# Designing a minibinder against the RNase III domain of Ribonuclease 3

The target was the RNase III domain of Ribonuclease 3 from Caldanaerobacter subterraneus subsp. tengcongensis.

Target sequence: LTYLEQKINYEFKDKTLLLEALTHSSWAHEGKNEKVSNERLEFLGDSVLSLVISEYLYKNRKDLEEGSLSKYRAEIVCEPSLARCARKIELGSFLRMGKGEEISGGRDRDSILADAMEALLAAVYLDGG

Starting binder: GLDALFEVNDPPKMNPRDTLTHMALLLMYIALENAGASEEELEEQEREIQRFLASWRRRARAEERRRRQQ

Predicted structure:
């Protein structure tokens, strides 16, 4: 059970999903092969997170009209919030990234952290099957 | 505070749905804090997270009892 799995209180059955979520495209590119990066998981994760948040708001904020629900969801599912959450679980320290990206500070870049956070949540979703 | 809401010290791990819900609720707290929400709004969200964790703990204990009785 990795330190990251302890931080999110979830143990992956398929560890390859976890590894994929942690793999920045710069690492796959520098690896000279068609290694899988987290970009497709990020794409799925945007939808997964939006669905989970939407369901929660629908069930628990019956006081809000649709416009307010949509605005609230947009404020929740955004780069600053995702990046801050990623930092709380120290996600940057688990990422695989290329040397150029690492030297330029990629492990602490909001965009990379936010994308990885979405990818991680997508991986949890897929692992649950 | 927020750090305590991330911290779960119980050995049973969450199922995927509970993990997703937990992370979504934490993101909602962070979003409220980033937006400058009132102390009352943050306390309400904290209570929601604590209620979720209490519910999860009850379900985890019930599952453990069933496993031991088989």
């Amino acid at each position: 059970l990795t330190y990251l799995e302890q931080k999110i209180n979830y143990e992956f059955k398929d560890k390859t999903l976890l590894l994929e979520a942690l793999t920045h495209s710069s690492w796959a590119h520098e690896g000279k092969n068609e290694k899988v990066s987290n970009e497709r998981l990020e794409f799925l994760g945007d939808s997964v997170l939006s669905l989970v948040i939407s369901e929660y708001l629908y069930k628990n904020r019956k006081d809000l009209e649709e416009g307010s629900l949509s605005k609230y969801r947009a404020e929740i599912v955004c780069e600053p919030s995702l990046a801050r959450c990623a930092r709380k679980i120290e996600l940057g320290s688990f990422l695989r990234m290329g040397k150029g990206e690492e030297i330029s500070g990629g492990r602490d870049r909001d965009s990379i952290l936010a994308d990885a956070m979405e990818a991680l949540l997508a991986a949890v979703y897929l692992d649950g099957g | 505070g927020l750090d305590a809401l991330f911290e779960v010290n119980d050995p049973p791990k969450m199922n995927p749905r509970d993990t997703l819900t937990h992370m979504a609720l934490l993101l909602m707290y962070i979003a409220l804090e980033n937006a400058g929400a009132s102390e009352e709004e943050l306390e309400e969200q904290e209570r929601e997270i604590q209620r979720f964790l209490a519910s999860w703990r009850r379900r985890a204990r019930a599952e453990e009892r069933r496993r031991r009785q088989q």

All structures and binding changes described here were predicted by a computational model, not measured.

## Helix 2 and its neighbours

The first variant was D3E/K13E/I30L. Binder Asp3 formed a salt bridge with target Lys88, Lys13 hydrogen-bonded to target Asn9, and Ile30 lay against target Ser81, Arg84 and Cys85. Predicted affinity fell. Glu3 hardly reached Lys88, Leu30 lost Ser81, and Glu13 sat near target Glu11, where the like charges may have repelled.

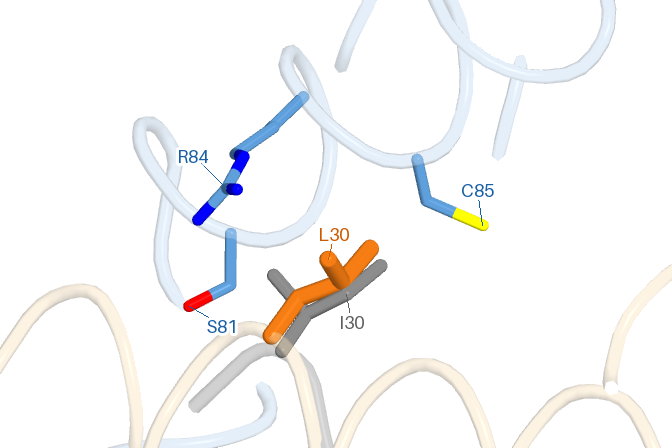
I30L beside target Ser81, Arg84 and Cys85, with the old side chain gray, the new one orange and target residues blue. Throughout, dashed lines are the polar contacts of just the one model drawn; the text counts only contacts that most of the models share.

L25F enlarged a leucine in binder helix 2 that rested on target Tyr56. The mutation was predicted to be tolerated, but was not kept. The ring met the same tyrosine and found no new partner.

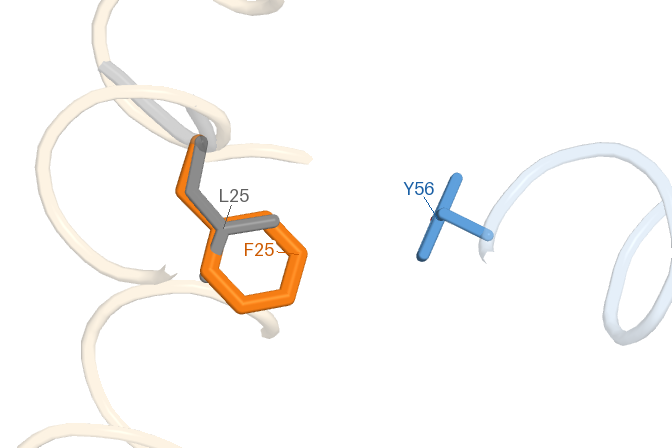
L25F beside target Tyr56.

P16I/M28L altered both ends of helix 2's nonpolar face. Pro16 touched target Tyr10, Val124 and Gly128, while Met28 reached target Ile53, Tyr56 and Ile76. The variant ranked far worse. Ile16 kept proline's partners, but Leu28 gave up Ile53 and Tyr56, contacting Tyr72 and Ile76. Losing methionine's reach or crowding position 16 could each have contributed.

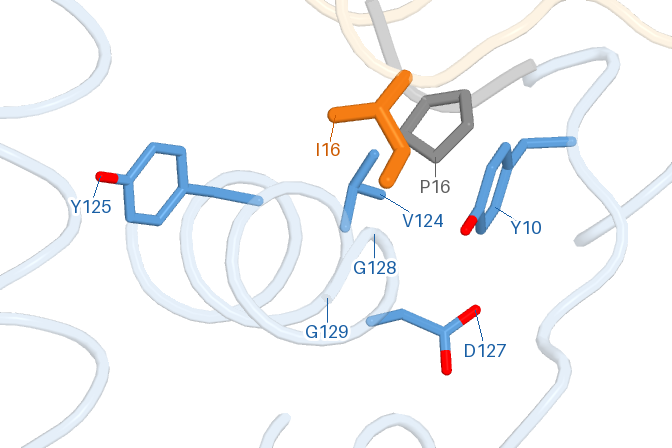
P16I near target Tyr10, Val124 and Gly128.

M23F replaced a helix 2 methionine whose only partner was target Leu121. Predicted affinity rose, and the variant became the baseline. Phe23 retained Leu121 and added target Ile8, Cys85, Ile89 and Met117, although binder Ala24 lost target Ile53. The ring probably filled a hydrophobic pocket that methionine had left partly empty.

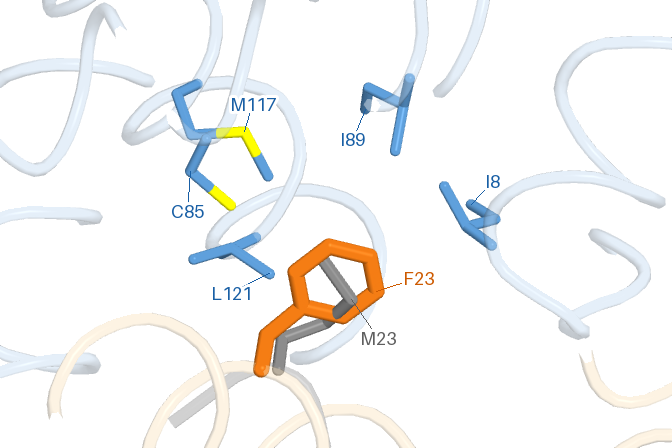
M23F among target Ile8, Cys85, Ile89, Met117 and Leu121.

P16A/T21K/H22Y changed the proline on target Tyr10, Val124 and Gly128, a threonine that grazed target Val52, and a histidine without a stable partner. The combination ranked better and was carried forward. Ala16 kept Tyr10 and Val124, Lys21 brushed Val52 and Tyr56, and Tyr22 remained unengaged. Binder Ala24 regained target Ile53. The helix may have settled more snugly, but no single mutation could be credited.

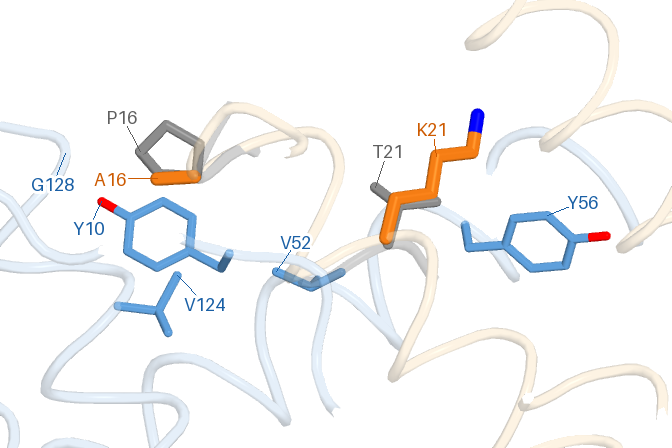
P16A and T21K with target Tyr10, Val52, Tyr56, Val124 and Gly128.

## Helix 1 and the edges of the interface

In L2Y/T19S/E48K, the original Leu2 of helix 1 leaned on target Lys88, Thr19 met target Tyr10 and Val124, and Glu48 of helix 3 now only skimmed target Tyr56. The variant was predicted to be damaging. Tyr2 and Lys48 made much the same contacts, but Ser19 lost Val124, and binder Lys13 left target Tyr10. Removing threonine's methyl group was one plausible cause.

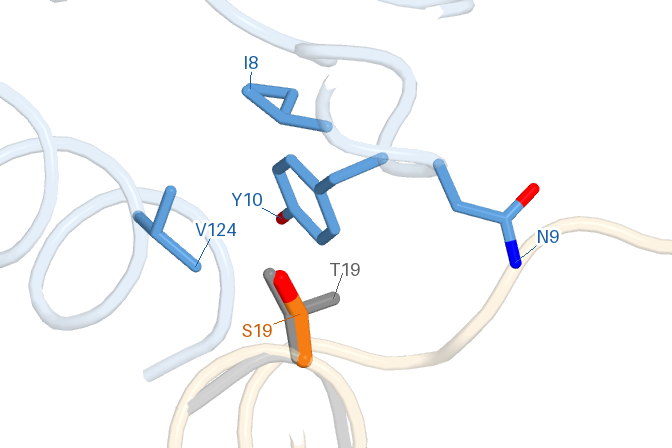
T19S near target Tyr10 and Val124.

L2K/F6H/E48V removed Leu2 from target Lys88, Phe6 from target Cys85, Lys88 and Ile89, and Glu48 from the edge of target Tyr56. Predicted affinity held about level, and the baseline stayed. Neither Lys2 nor His6 kept a lasting contact, and binder Asp3 lost its salt bridge. Meanwhile, binder Leu26 gained target Cys85 and Ile30 gained target Lys88, so helix 2 may have compensated for helix 1.

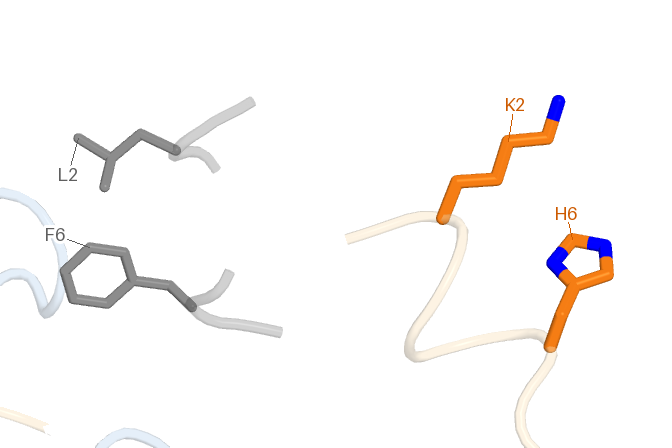
F6H and L2K, with the old binder laid onto the new pose and no target residue close enough to draw.

A16G deleted the methyl group that touched target Tyr10 and Val124. The variant ranked about the same and was not adopted. Gly16 made only faint contact with these residues and Gly128, suggesting that side-chain packing here contributed little.

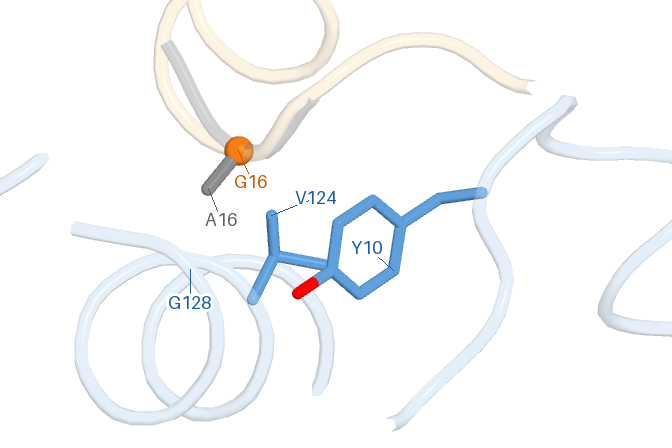
A16G near target Tyr10, Val124 and Gly128.

D3E/A24K/W56H altered the aspartate paired with target Lys88, the alanine against target Ile53, and a helix 3 tryptophan on target Asn9. Predicted affinity fell sharply. Glu3 preserved the salt bridge, but His56 lost Asn9. Lys24 lay against target Val52, Ile53 and Tyr56, while binder Leu25 lost Tyr56 and Met28 lost Ile53. A long, charged side chain on this nonpolar patch may have displaced its neighbours.

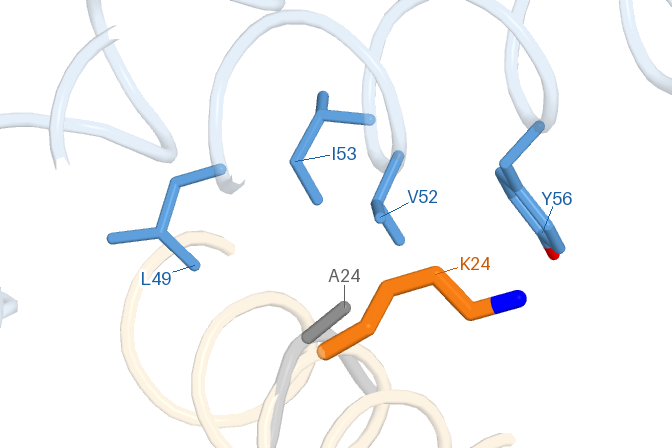
A24K beside target Leu49, Val52, Ile53 and Tyr56.

F6L/L25E replaced the ring on target Cys85, Lys88 and Ile89, and the leucine on target Tyr56. It ranked worse. Leu6 retained only Lys88, Glu25 stayed on Tyr56, and binder Met28 traded target Ile53 for Tyr72. Because losing Phe6 had been tolerated in another combination, a carboxylate against the tyrosine was the more tempting explanation, though unproven.

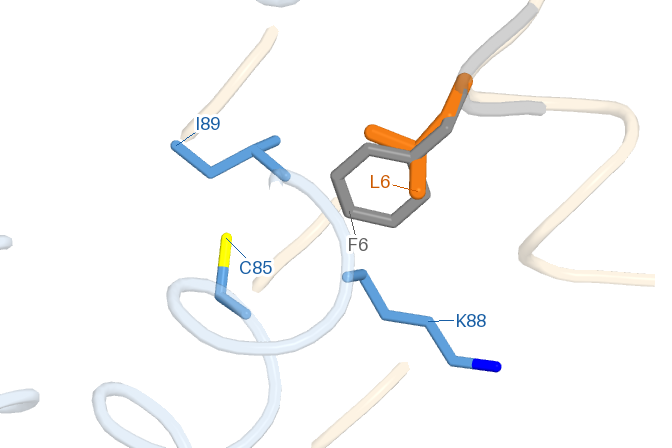
F6L near target Cys85, Lys88 and Ile89.

## Around target Tyr56 and Cys85

E48D shortened the binder glutamate that made glancing contact with target Tyr56. The mutation was predicted to be neutral and was set aside. Asp48 hydrogen-bonded to Tyr56, but a bond at this periphery probably offered little over bonding with water.

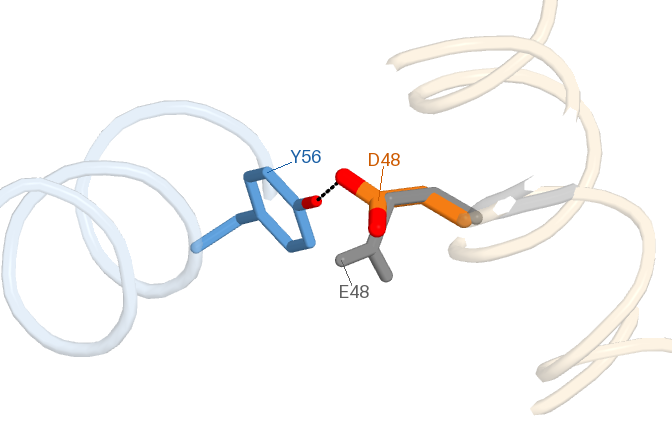
E48D beside target Tyr56.

F23Y/A31L/E33I changed the phenylalanine in the target's hydrophobic pocket, the alanine on target Ile76, and the glutamate paired with target Arg84. Predicted affinity dropped. Tyr23 lost target Ile89, and Ile33 could form no salt bridge, although Leu31 added target Tyr72 and Glu75. The missing charge pair or a hydroxyl in the nonpolar pocket may have outweighed that extra packing.

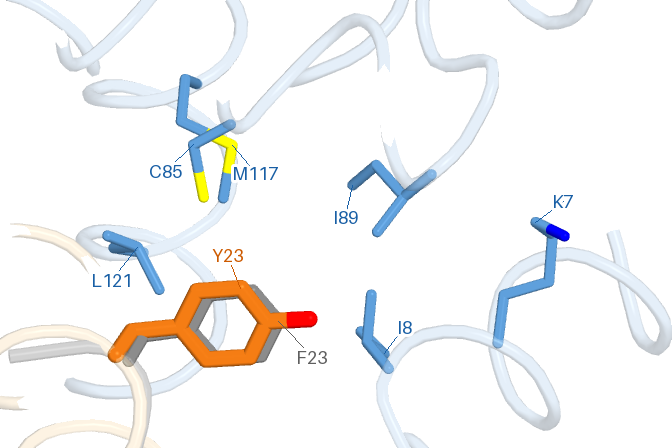
F23Y among target Ile8, Cys85, Ile89, Met117 and Leu121.

V8T/L25I/E48R involved a loop valine that brushed target Gln6 and Asn9, along with Leu25 on target Tyr56 and Glu48 at its fringe. The variant ranked worse than the baseline. Thr8 had no consistent partner, Ile25 kept Tyr56, and Arg48 approached target Arg61. Repulsion was plausible, since the variant carrying Lys48 had also ranked worse, whereas those with valine or aspartate there had not.

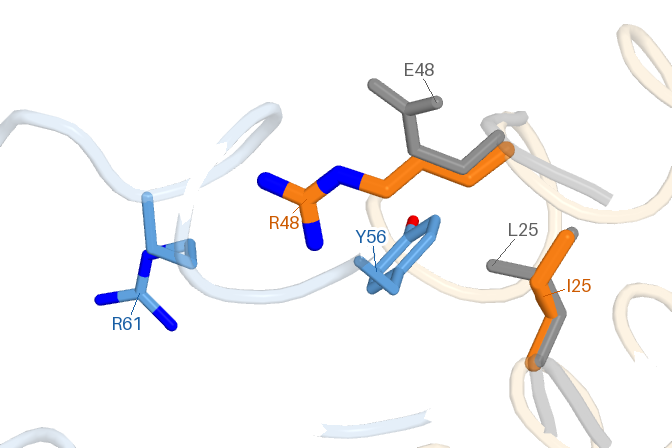
E48R and L25I with target Tyr56 and Arg61.

## The binder loop and position 27

M14Q changed a loop residue whose backbone hydrogen-bonded to the backbone of target Asn9. This mutation was predicted to be damaging. Gln14 instead lay against target Tyr10 and Glu11, bonding to the Glu11 backbone, while binder Lys13 lost target Asn9 and Tyr10. The new contacts apparently failed to repay disturbing the loop.

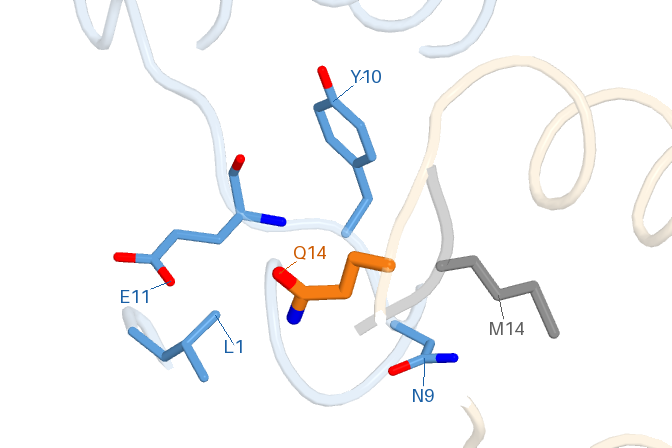
M14Q near target Asn9, Tyr10 and Glu11.

P12R/M14W/L27F replaced a proline that grazed target Asn9, the methionine backbone-bonded to Asn9, and a leucine among target Leu49, Ser81, Leu82 and Cys85. Predicted affinity declined. Arg12 added little, and Trp14 kept the backbone bond. Phe27 reached target Met117 and Leu121, both partners of binder Phe23, which lost target Ile89. The two rings may have competed for space.

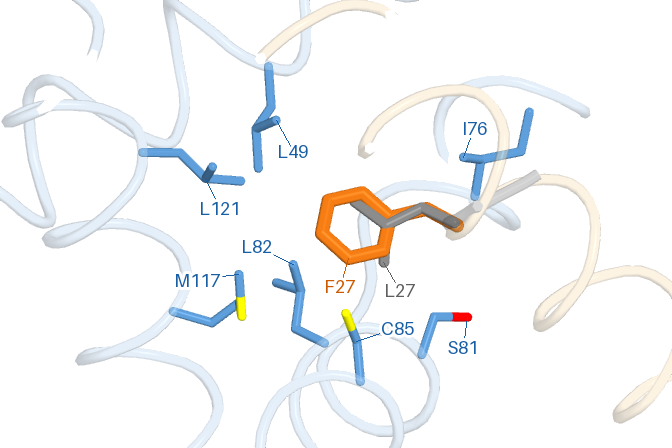
L27F among target Leu49, Leu82, Cys85, Met117 and Leu121.

P12Y/L27I changed the same marginal proline near target Asn9 and the leucine on target Leu49, Ser81, Leu82 and Cys85. The pair was predicted to be advantageous and became the baseline. Tyr12 had no persistent contact, while Ile27 kept Leu49 and Cys85 and exchanged Ser81 and Leu82 for Ile76. Isoleucine's branching may have fitted better beside Phe23, although neither mutation was tested alone.

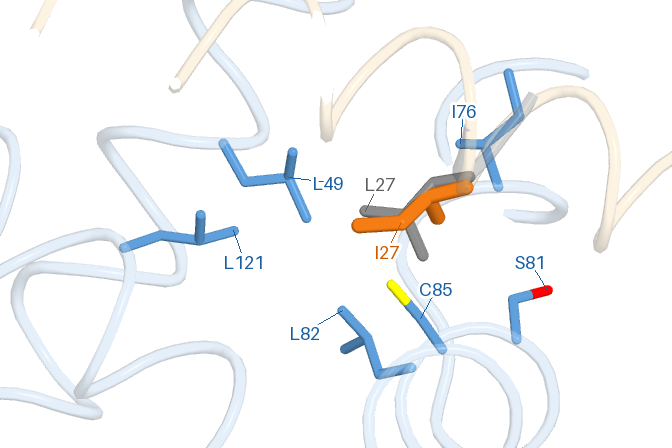
L27I near target Leu49, Ile76 and Cys85.

N15M/I27F altered a loop asparagine that skimmed target Tyr10 and the isoleucine on target Leu49, Ile76 and Cys85. The variant ranked far worse. Met15 remained marginal, and binder Lys13 lost target Tyr10. Phe27 abandoned Ile76 and again extended to Met117 and Leu121, which strengthened the case for crowding without isolating it.

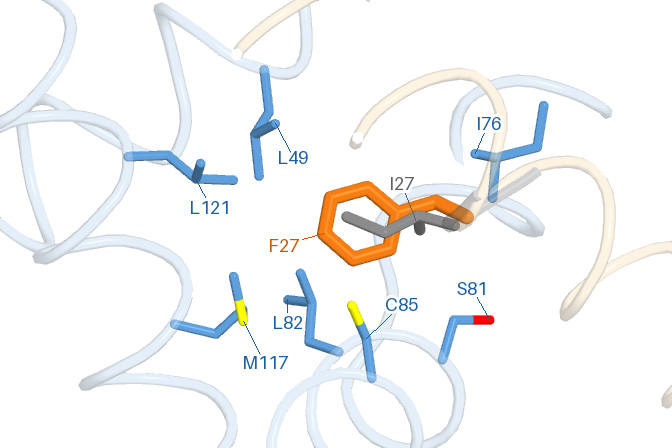
I27F among target Leu49, Ile76, Leu82, Met117 and Leu121.

## What this target wants from a binder

The best design carried P12Y/P16A/T21K/H22Y/M23F/L27I. It ranked far better than the starting binder, and its interface was predicted with confidence.

Final binder: GLDALFEVNDPYKMNARDTLKYFALLIMYIALENAGASEEELEEQEREIQRFLASWRRRARAEERRRRQQ

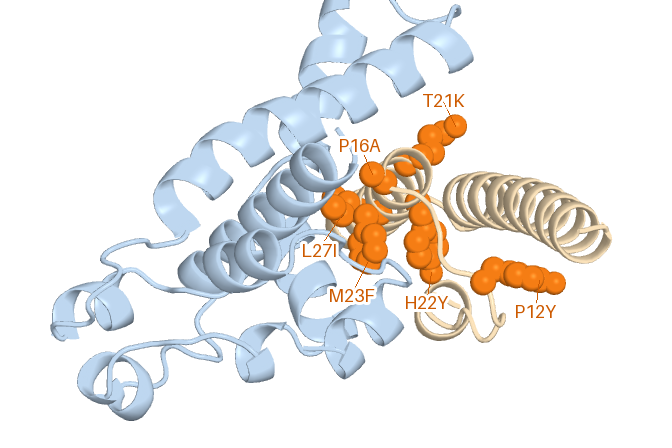
The whole final complex, with the target pale blue, the binder pale orange and side chains that differ from the start as orange spheres.

The predictions favored a closely fitted hydrophobic face on binder helix 2. The clearest preference was for phenylalanine at position 23, in the pocket formed by target Ile8, Cys85, Ile89, Met117 and Leu121. Evidence from combined mutations pointed to isoleucine at 27, small residues at 16 and 24, threonine at 19 and methionine at 28. Leucine and phenylalanine served about equally at 25. Binder Leu20, never varied, packed against target Val48, Leu121, Val124 and Tyr125.

Around this core, the better-ranked designs retained Met14 with its backbone bond to target Asn9, and Glu33 with its salt bridge to target Arg84. Helix 1 contacts appeared replaceable. The predictions disfavored glutamine at 14 and, less certainly, a second ring at 27, a hydroxyl at 23, charges at 24 or 25, and like charges facing target Glu11 or Arg61.